# Fitting a minibinder to a tRNA-binding domain

A site that mixes oily side chains with opposing charges poses an awkward chemical problem. A binder must cover the nonpolar surface without stranding polar groups away from water, and an acid placed to meet a lysine may also land beside a glutamate. Here a 71-residue minibinder faced such a site on a tRNA-binding domain-containing protein from Mamiellales. All structures and binding outcomes below came from computation, and none was measured.

Target sequence: MADEAGEEVSPVELVDVRVGKVLKAYKHPEADKLYIEEIDVGEAEPRQICSGLVPYMSAEEIEGQNVIVLANLKARNLAGVPSHGMILCASDEAHENVELLVCPEGAAPGERVKFGSWDGEQSEPHTENQMKKKKTWEKVAPDLKTTADCVAAYKGLEMVTSAGPVKCKSLANALIG

Starting binder: QSELERNREDADDALDILREFEGQFVGYEYFIDEVLREFGDNPEIVRLARENSSESGKDAFRAELEKIKNQ

The predicted pose of the binder on its target:
Amino acid sequence: MADEAGEEVSPVELVDVRVGKVLKAYKHPEADKLYIEEIDVGEAEPRQICSGLVPYMSAEEIEGQNVIVLANLKARNLAGVPSHGMILCASDEAHENVELLVCPEGAAPGERVKFGSWDGEQSEPHTENQMKKKKTWEKVAPDLKTTADCVAAYKGLEMVTSAGPVKCKSLANALIG
Amino acid sequence: QSELERNREDADDALDILREFEGQFVGYEYFIDEVLREFGDNPEIVRLARENSSESGKDAFRAELEKIKNQ
């Protein structure tokens, strides 16, 4: 007779997607298609993140931006350099066009984004081990897309910060990854 | 944990890495390097990674990993 609702918290509430300020971006010394970024994500030290963005944009276009960082994945090594997160970008399916997701000025590094509206509370994010075990990112990622107005969204719910919605420059109805 | 369960888990993890690297526009050669580093004590995964170490082998490697994951 007691009944637990069978529904769990939406997996999008369990990813740790946050504003990051890119402090430095430079080419990886051993891998000509990778950047290394140092990104303030509101922690005591900046994170080192690597990205495959060299073919798509200059380091100048990345440095200083308020980017969107997926922060609760297990670290990976890219050409011998540890990478502690992902910079989220919009792209077409063929990865011929790639654009940063950026947020407006005013949102502090480390601020978690919300989906739908800025109101309300957020769930505690999954730990890295929970993200792996529960496949949380794999459940979220297929439903992240930009809108016709180039706003990042999850199942149509806009990704927002305290300073406004997260957007890319021009890729409408694009994949996010 | 049985060897079969370990192989399923390792294949599942390798597929996660591939999806993550593709989503970050990271080239296939870096995926192969990470798989060899992460799963170096798994002979089946290492063999498959080495057999499919060039870009042309990516779809075959993905298919083999899916097969192992679903055993």

The binder met the target through its first helix, a loop at positions 25 and 26, and its second helix. Each mutant was compared with the baseline, the best design up to that point. Replaced residues always belong to the binder, and the partners they touch to the target.

## Asp16→Tyr

Asp16, on the first helix, formed a salt bridge with target Lys135 but lay near the like charge of Glu138. The tyrosine mutant underperformed in silico. Its ring rested against Lys132 and Lys135, packing that apparently could not replace a polar partner for the lysine.

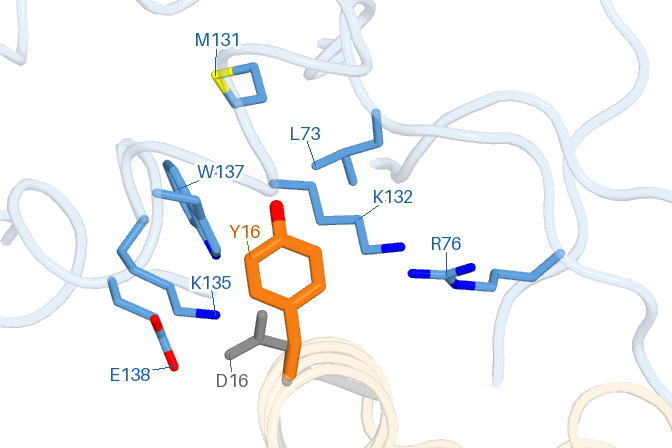
Asp16→Tyr near Lys132, Lys135 and Glu138, with the old side chain gray, the new one orange and target residues blue. The close-ups each come from a single predicted structure, whose polar contacts are dashed; only those that persist from model to model count as bonds in the text.

## Phe21→Pro, Glu22→Lys, Phe25→Ile, Val26→Ile

On the first helix, Phe21 lay against target Arg76 and Leu78, while Glu22 grazed His95. In the loop, Phe25 occupied a pocket of Gly52, Leu53, Tyr56, Cys89, Ser91, His95 and Val98, and Val26 touched Leu34 and Leu78. The calculation disfavored this mutant. The binder shifted, Ile25 reached only part of the pocket, and the salt bridges from binder Asp12 and Asp13 disappeared. Proline may also have strained the helix.

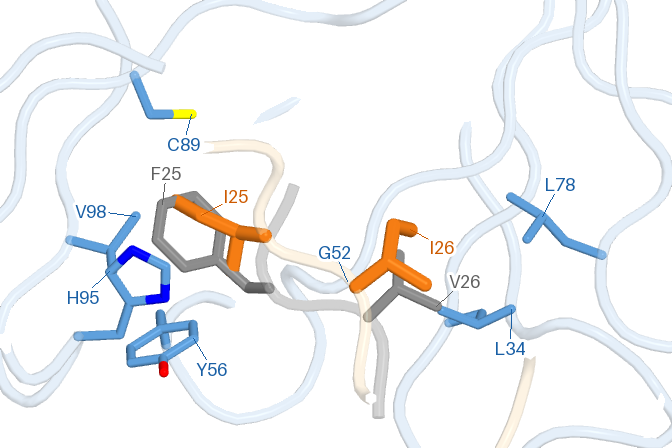
Phe25→Ile and Val26→Ile with target Leu34, Tyr56, Leu78 and Val98.

## Asp12→Tyr

Asp12, also on the first helix, paired with target Lys135. Tyrosine here underperformed in silico. It merely leaned on the lysine, suggesting again that Lys135 preferred a polar contact.

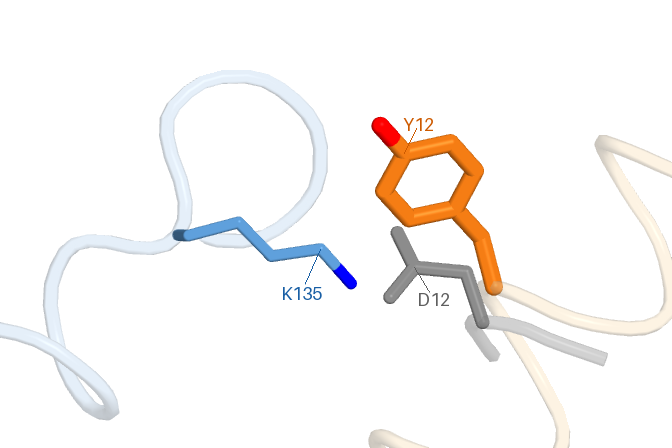
Asp12→Tyr beside target Lys135.

## Ile17→Lys, Glu20→Ser, Phe25→Leu, Tyr30→His

Ile17 packed against target Arg76, and Glu20 formed a salt bridge with it while touching Leu73. Phe25 held the pocket, and Tyr30, on the second helix, covered Ala31, Leu34 and Ala79. This combination was strongly disfavored by the calculation, which found no reliable placement. Lysine beside Arg76 and a smaller pocket residue were plausible, unseparated causes.

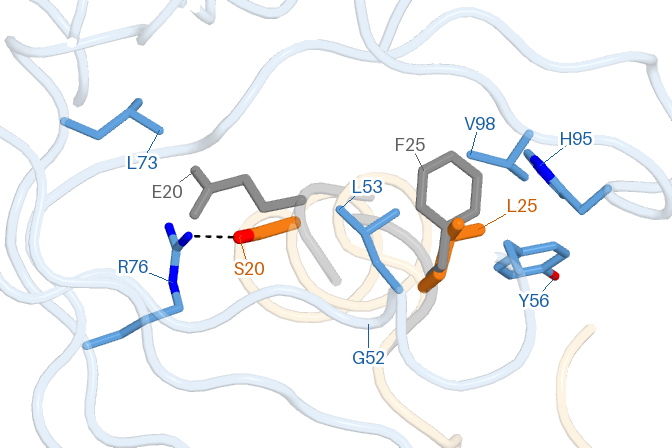
Phe25→Leu and Glu20→Ser with target Tyr56, Leu73, Arg76 and Val98.

## Asp16→Tyr, Phe21→Gln, Glu22→His, Glu34→His

Asp16 had paired with target Lys135, Phe21 covered Arg76 and Leu78, Glu22 skimmed His95, and second-helix Glu34 hydrogen-bonded to the Asn77 backbone. In silico, the mutant underperformed badly. The binder moved, Gln21 only brushed Trp137, and binder Phe25 lost Leu53 and Tyr56. Weaker nonpolar packing probably added to the cost of Tyr16.

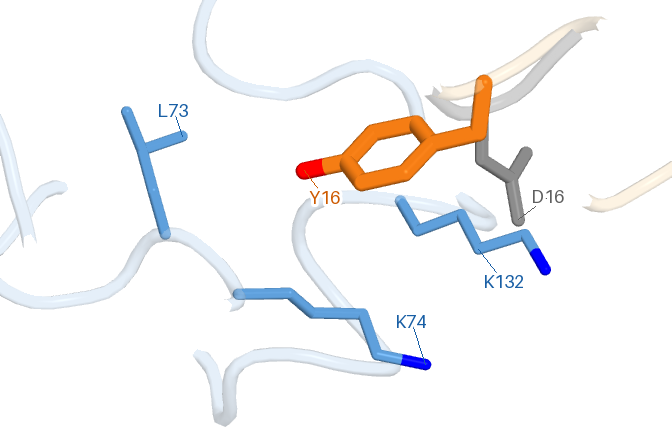
Asp16→Tyr near target Leu73, Lys74 and Lys132, with the old binder laid onto the new pose.

## Asp16→Ser

Asp16 still sat between the attraction of target Lys135 and the repulsion of Glu138. The serine mutant outperformed the baseline in silico and took its place. Ser16 hydrogen-bonded to both residues, and binder Asp13 gained a salt bridge to Lys135. A small hydroxyl group can both donate and accept hydrogen bonds, which likely suited these oppositely charged neighbors better than an acid or a bulky ring.

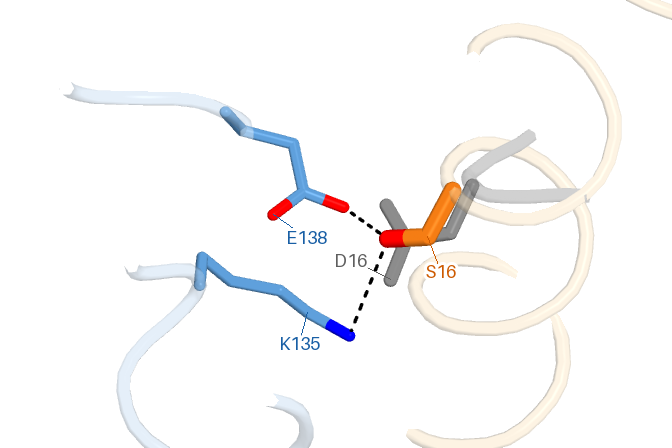
Asp16→Ser with target Lys135 and Glu138.

## Glu20→Asp, Gly23→Tyr, Arg37→Tyr, Glu38→Pro

Glu20 touched target Leu73, Met86 and Arg76, and Gly23 lay just within reach of Gly177. On the second helix, Arg37 rested on Asn77 and Glu38 paired with Lys74. The calculation heavily disfavored the mutant. No dependable pose emerged, so crowding at position 23 and a helix disrupted by proline remained guesses.

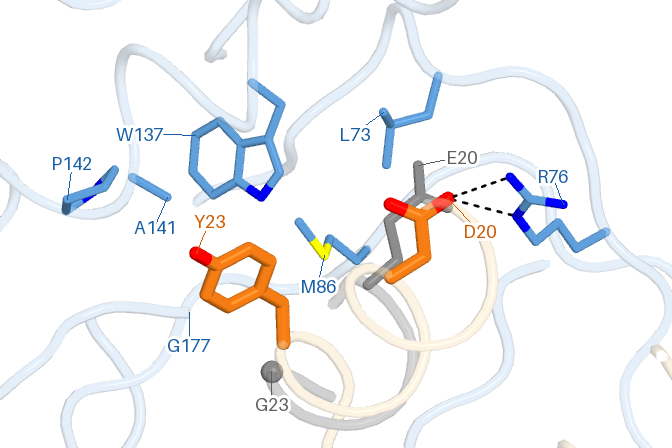
Glu20→Asp and Gly23→Tyr with target Leu73, Arg76, Met86 and Gly177.

## Asp12→Ser, Arg19→Met, Glu20→Gln, Tyr30→His

Asp12 paired with target Lys135, and Arg19 packed against Glu138. Glu20 bridged to Arg76 but lay near Glu138, while Tyr30 touched Ala31 and Ala79. The calculation favored this mutant, and all four replacements entered the baseline.

Ser12 hydrogen-bonded to Lys135, Met19 stayed against Glu138, Gln20 kept the packing on Leu73 and Met86, and His30 met Leu34. Arg76 now paired with binder Glu34 and Glu38, although binder Arg37 also came close. Shedding charge from the first helix while preserving its contacts may have helped, but no replacement could be credited alone.

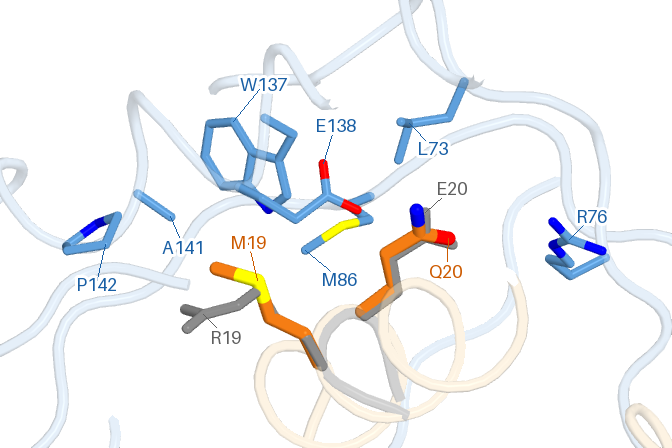
Glu20→Gln and Arg19→Met with target Leu73, Arg76, Met86 and Glu138.

## Glu22→Arg, Phe25→Tyr, Glu34→Asp, Arg37→Tyr

Glu22 grazed target His95, Phe25 filled the pocket, Glu34 packed on Arg76 and Asn77, and Arg37 touched Asn77. The mutant underperformed in silico. Tyr25 retained the pocket contacts, and Arg22 hydrogen-bonded to the Glu93 backbone. However, Asp34 kept only its salt bridge to Arg76, and Tyr37 found no lasting partner. Lost second-helix packing or a buried hydroxyl might have been responsible.

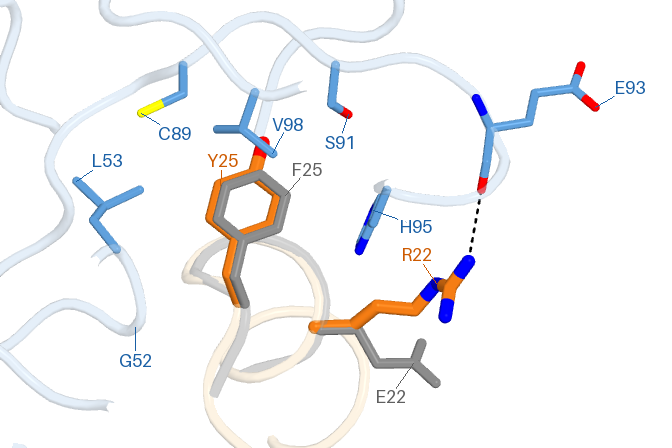
Phe25→Tyr and Glu22→Arg with target Leu53, Glu93, His95 and Val98.

## Gln20→Glu

Gln20 lay against target Leu73 and Met86. Restoring glutamate left the calculated outcome about the same, and glutamine stayed. Glu20 kept that packing and regained Arg76, while binder Glu34 and Glu38 lost their bridges to it. The arginine seemed simply to trade partners, so neutralizing position 20 was unlikely to explain the earlier gain alone.

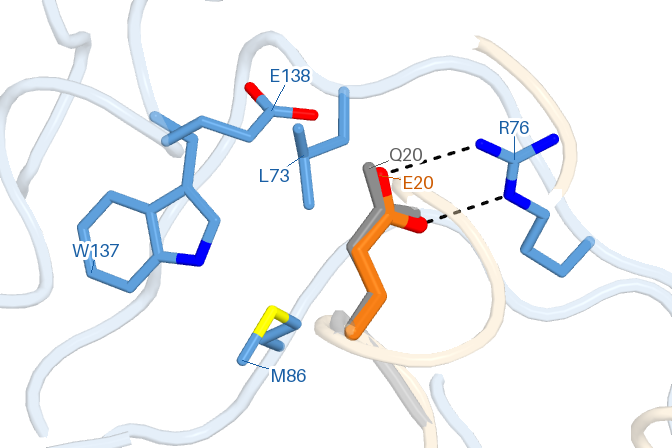
Gln20→Glu with target Leu73, Arg76 and Met86.

## Met19→Arg, Gln20→Glu, Phe25→Pro, Arg37→Glu

Met19 touched target Glu138, Gln20 covered Leu73 and Met86, Phe25 sat in the pocket, and Arg37 rested on Asn77. This set underperformed severely in silico, with no trustworthy pose. Since Glu20 alone had been tolerated, suspicion fell elsewhere, chiefly on proline, which cannot reach as far as a phenyl ring.

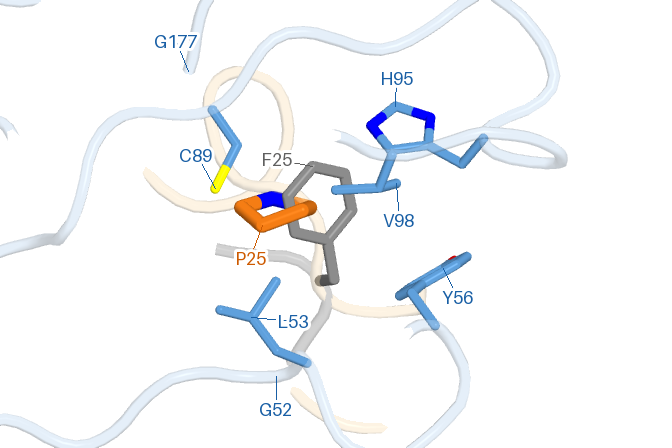
Phe25→Pro with target Leu53, Tyr56, Cys89 and Val98.

## Asp13→Glu

Asp13, on the first helix, formed salt bridges with target Lys132 and Lys135. Glutamate roughly matched the baseline in silico and was not adopted. It kept Lys135 and exchanged the Lys132 bridge for one to Arg76, suggesting that these flexible basic side chains accommodated either acid.

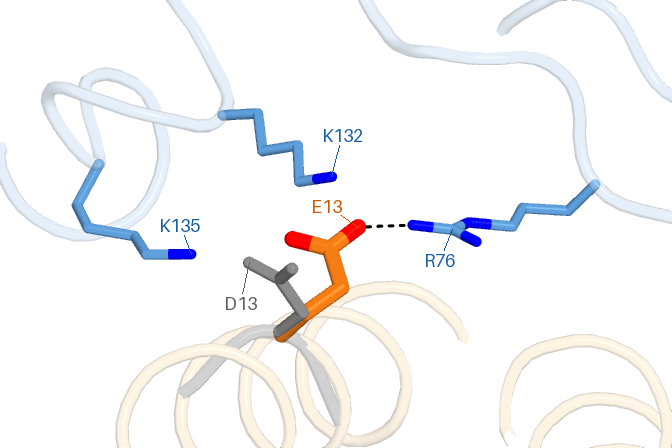
Asp13→Glu among target Arg76, Lys132 and Lys135.

## Asp13→Glu, Phe25→Gln, Glu34→Arg, Glu38→Tyr

Asp13 paired with the target's lysines, Phe25 held the pocket, Glu34 and Glu38 shared Arg76, and Glu38 also reached Lys74. The mutant was sharply disfavored by the calculation. The binder adopted a different pose, with Gln25 making no stable contact and Arg34 near the like charge of Arg76. Losing both the ring and the second-helix acids probably undid the original arrangement.

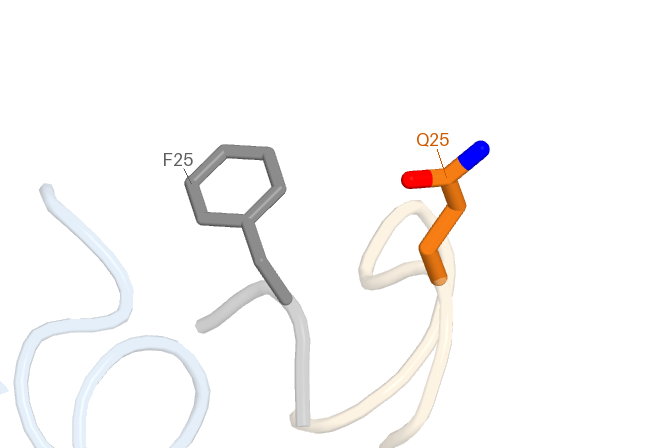
Phe25→Gln with the old binder laid onto the new pose and no target residue close enough to draw.

## Glu22→Lys, Gly23→Pro, Gln24→Arg, Phe25→His

Glu22 and Gly23 made only glancing contacts. Gln24, ending the first helix, hydrogen-bonded to the backbone of target Cys50 and Gly52 and touched Met86, next to Phe25 in its pocket. In silico, the mutant fell far below the baseline and could not be placed reliably. Proline may have distorted the approach to the loop, and histidine may have been too polar for the pocket.

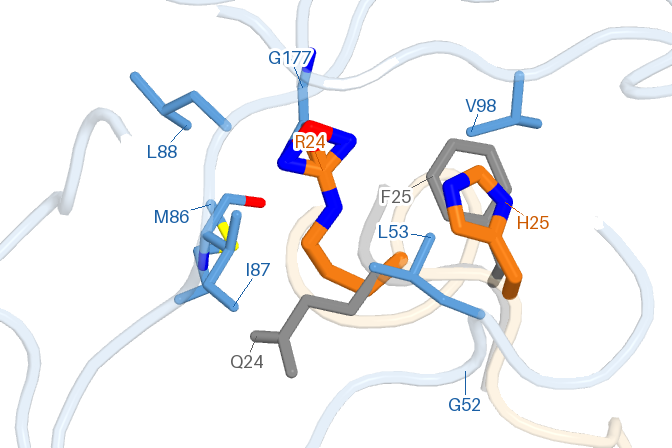
Gln24→Arg and Phe25→His with target Gly52, Leu53, Met86 and Val98.

## Met19→Tyr, Gln24→Trp, Phe25→Gln, Glu34→Asp

Met19 lay on target Glu138, Gln24 bonded to Cys50 and Gly52, Phe25 filled the pocket, and Glu34 touched Arg76 and Asn77. The calculation disfavored this mutant by a wide margin. Tyr19 added packing on Trp137 and Ala141, and Trp24 on Arg76, Leu78 and Ser83, but Gln25 retained only Gly52 and His95. New contacts elsewhere apparently could not compensate for a poorly filled pocket.

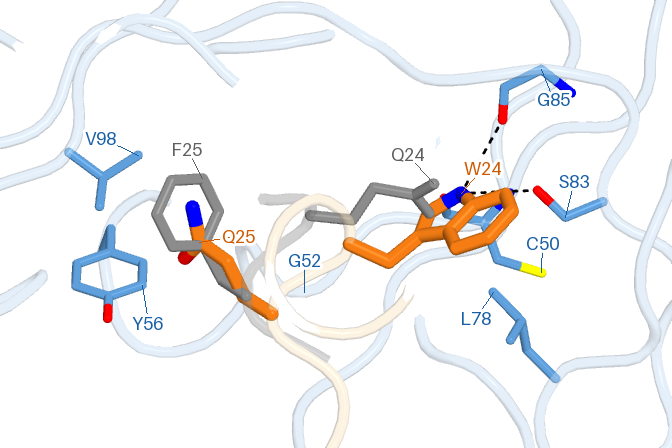
Gln24→Trp and Phe25→Gln with target Cys50, Gly52, Leu78 and Ser83.

## Ser12→Thr, Gln20→Leu, Glu22→Ala, Gly23→Leu

Ser12 hydrogen-bonded to target Lys135, Gln20 packed on Leu73 and Met86, Glu22 skimmed His95, and Gly23 brushed Met86 and Gly177. The mutant greatly underperformed in silico. No credible pose was found, even with Phe25 intact. Position 23 may have lacked room for leucine, though nothing isolated that effect.

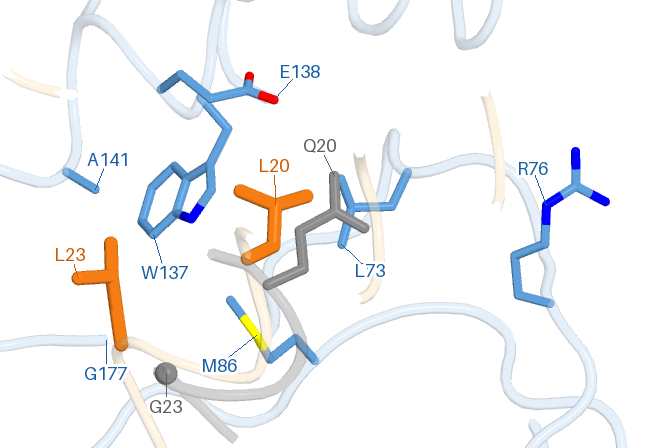
Gln20→Leu and Gly23→Leu with target Leu73, Met86, Trp137 and Gly177.

## Asp13→Ser, Ser16→Asn, Gln24→Thr, Glu38→Asp

Asp13 and Ser16 engaged target Lys135, with Asp13 also reaching Lys132 and Ser16 reaching Glu138. Gln24 bonded to Cys50 and Gly52, and Glu38 to Lys74 and Arg76. The calculation strongly disfavored the combination. Ser13 and Asp38 lost steady contact, Asn16 packed without hydrogen bonding, and Thr24 lost Cys50. Binder Phe25 also left Leu53 and Cys89, so several modest losses probably accumulated.

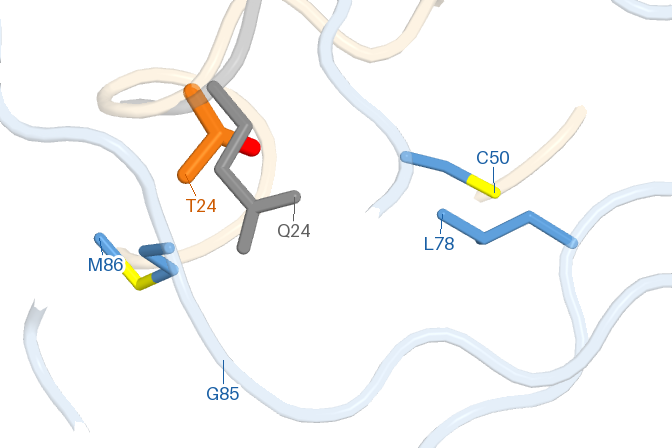
Gln24→Thr with target Cys50, Leu78, Gly85 and Met86.

## Val26→Pro

Val26 packed against target Leu34 and Leu78 from the loop. Proline underperformed drastically in silico, leaving no convincing pose. It restricts the backbone and removes an amide hydrogen, so it may have bent the loop that presented binder Phe25.

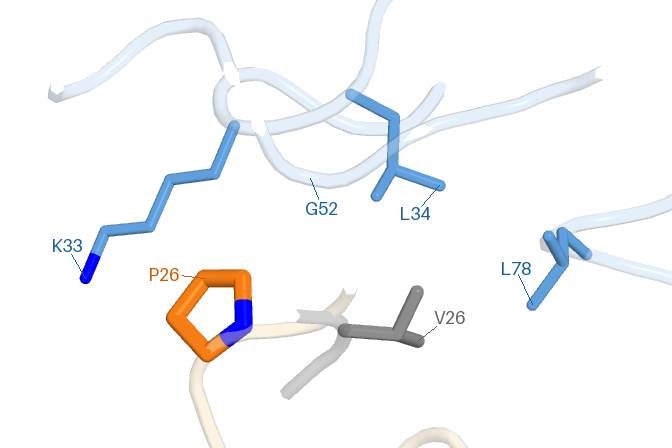
Val26→Pro near target Leu34 and Leu78, with the mutant laid onto the earlier design's pose.

## What the predictions favor at this site

The best design carried Asp12→Ser, Asp16→Ser, Arg19→Met, Glu20→Gln and Tyr30→His. It far outperformed the start in silico, with a confidently predicted interface.

Final binder: QSELERNREDASDALSILMQFEGQFVGYEHFIDEVLREFGDNPEIVRLARENSSESGKDAFRAELEKIKNQ

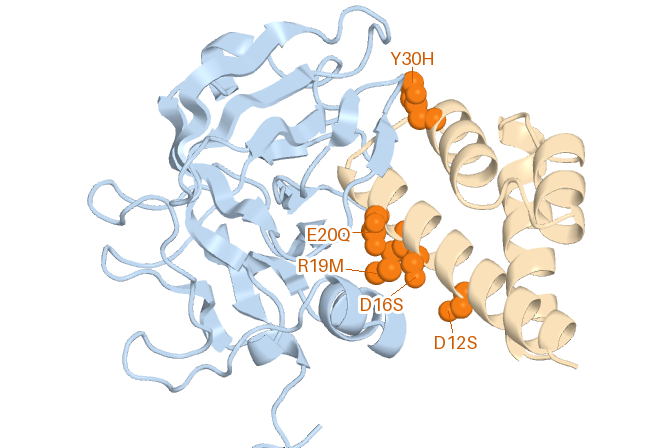
The final complex, with the target pale blue, the binder pale orange and side chains that differ from the start as orange spheres.

The predictions favor a nonpolar core, with binder Phe25 in the pocket around target Leu53, Tyr56 and Val98, Val26 against Leu34 and Leu78, and Ile17 and Phe21 against Arg76. Gln24 adds hydrogen bonds to the target backbone. Every mutant lacking Phe25 was disfavored, although each carried other replacements too.

Around that core, they favor serine at 16, between target Lys135 and Glu138, and an acid of either length at 13. Position 20 accepts glutamine or glutamate, and glutamates at 34 and 38 complement target Arg76 and Lys74. Ser12, Met19 and His30 have support only as a group.

The clearest things to avoid are tyrosine at 12 or 16 and proline at 26. On weaker evidence from combined replacements, the predictions also discourage bulk at 23, proline in either contacting helix, and small or polar substitutes for Phe25.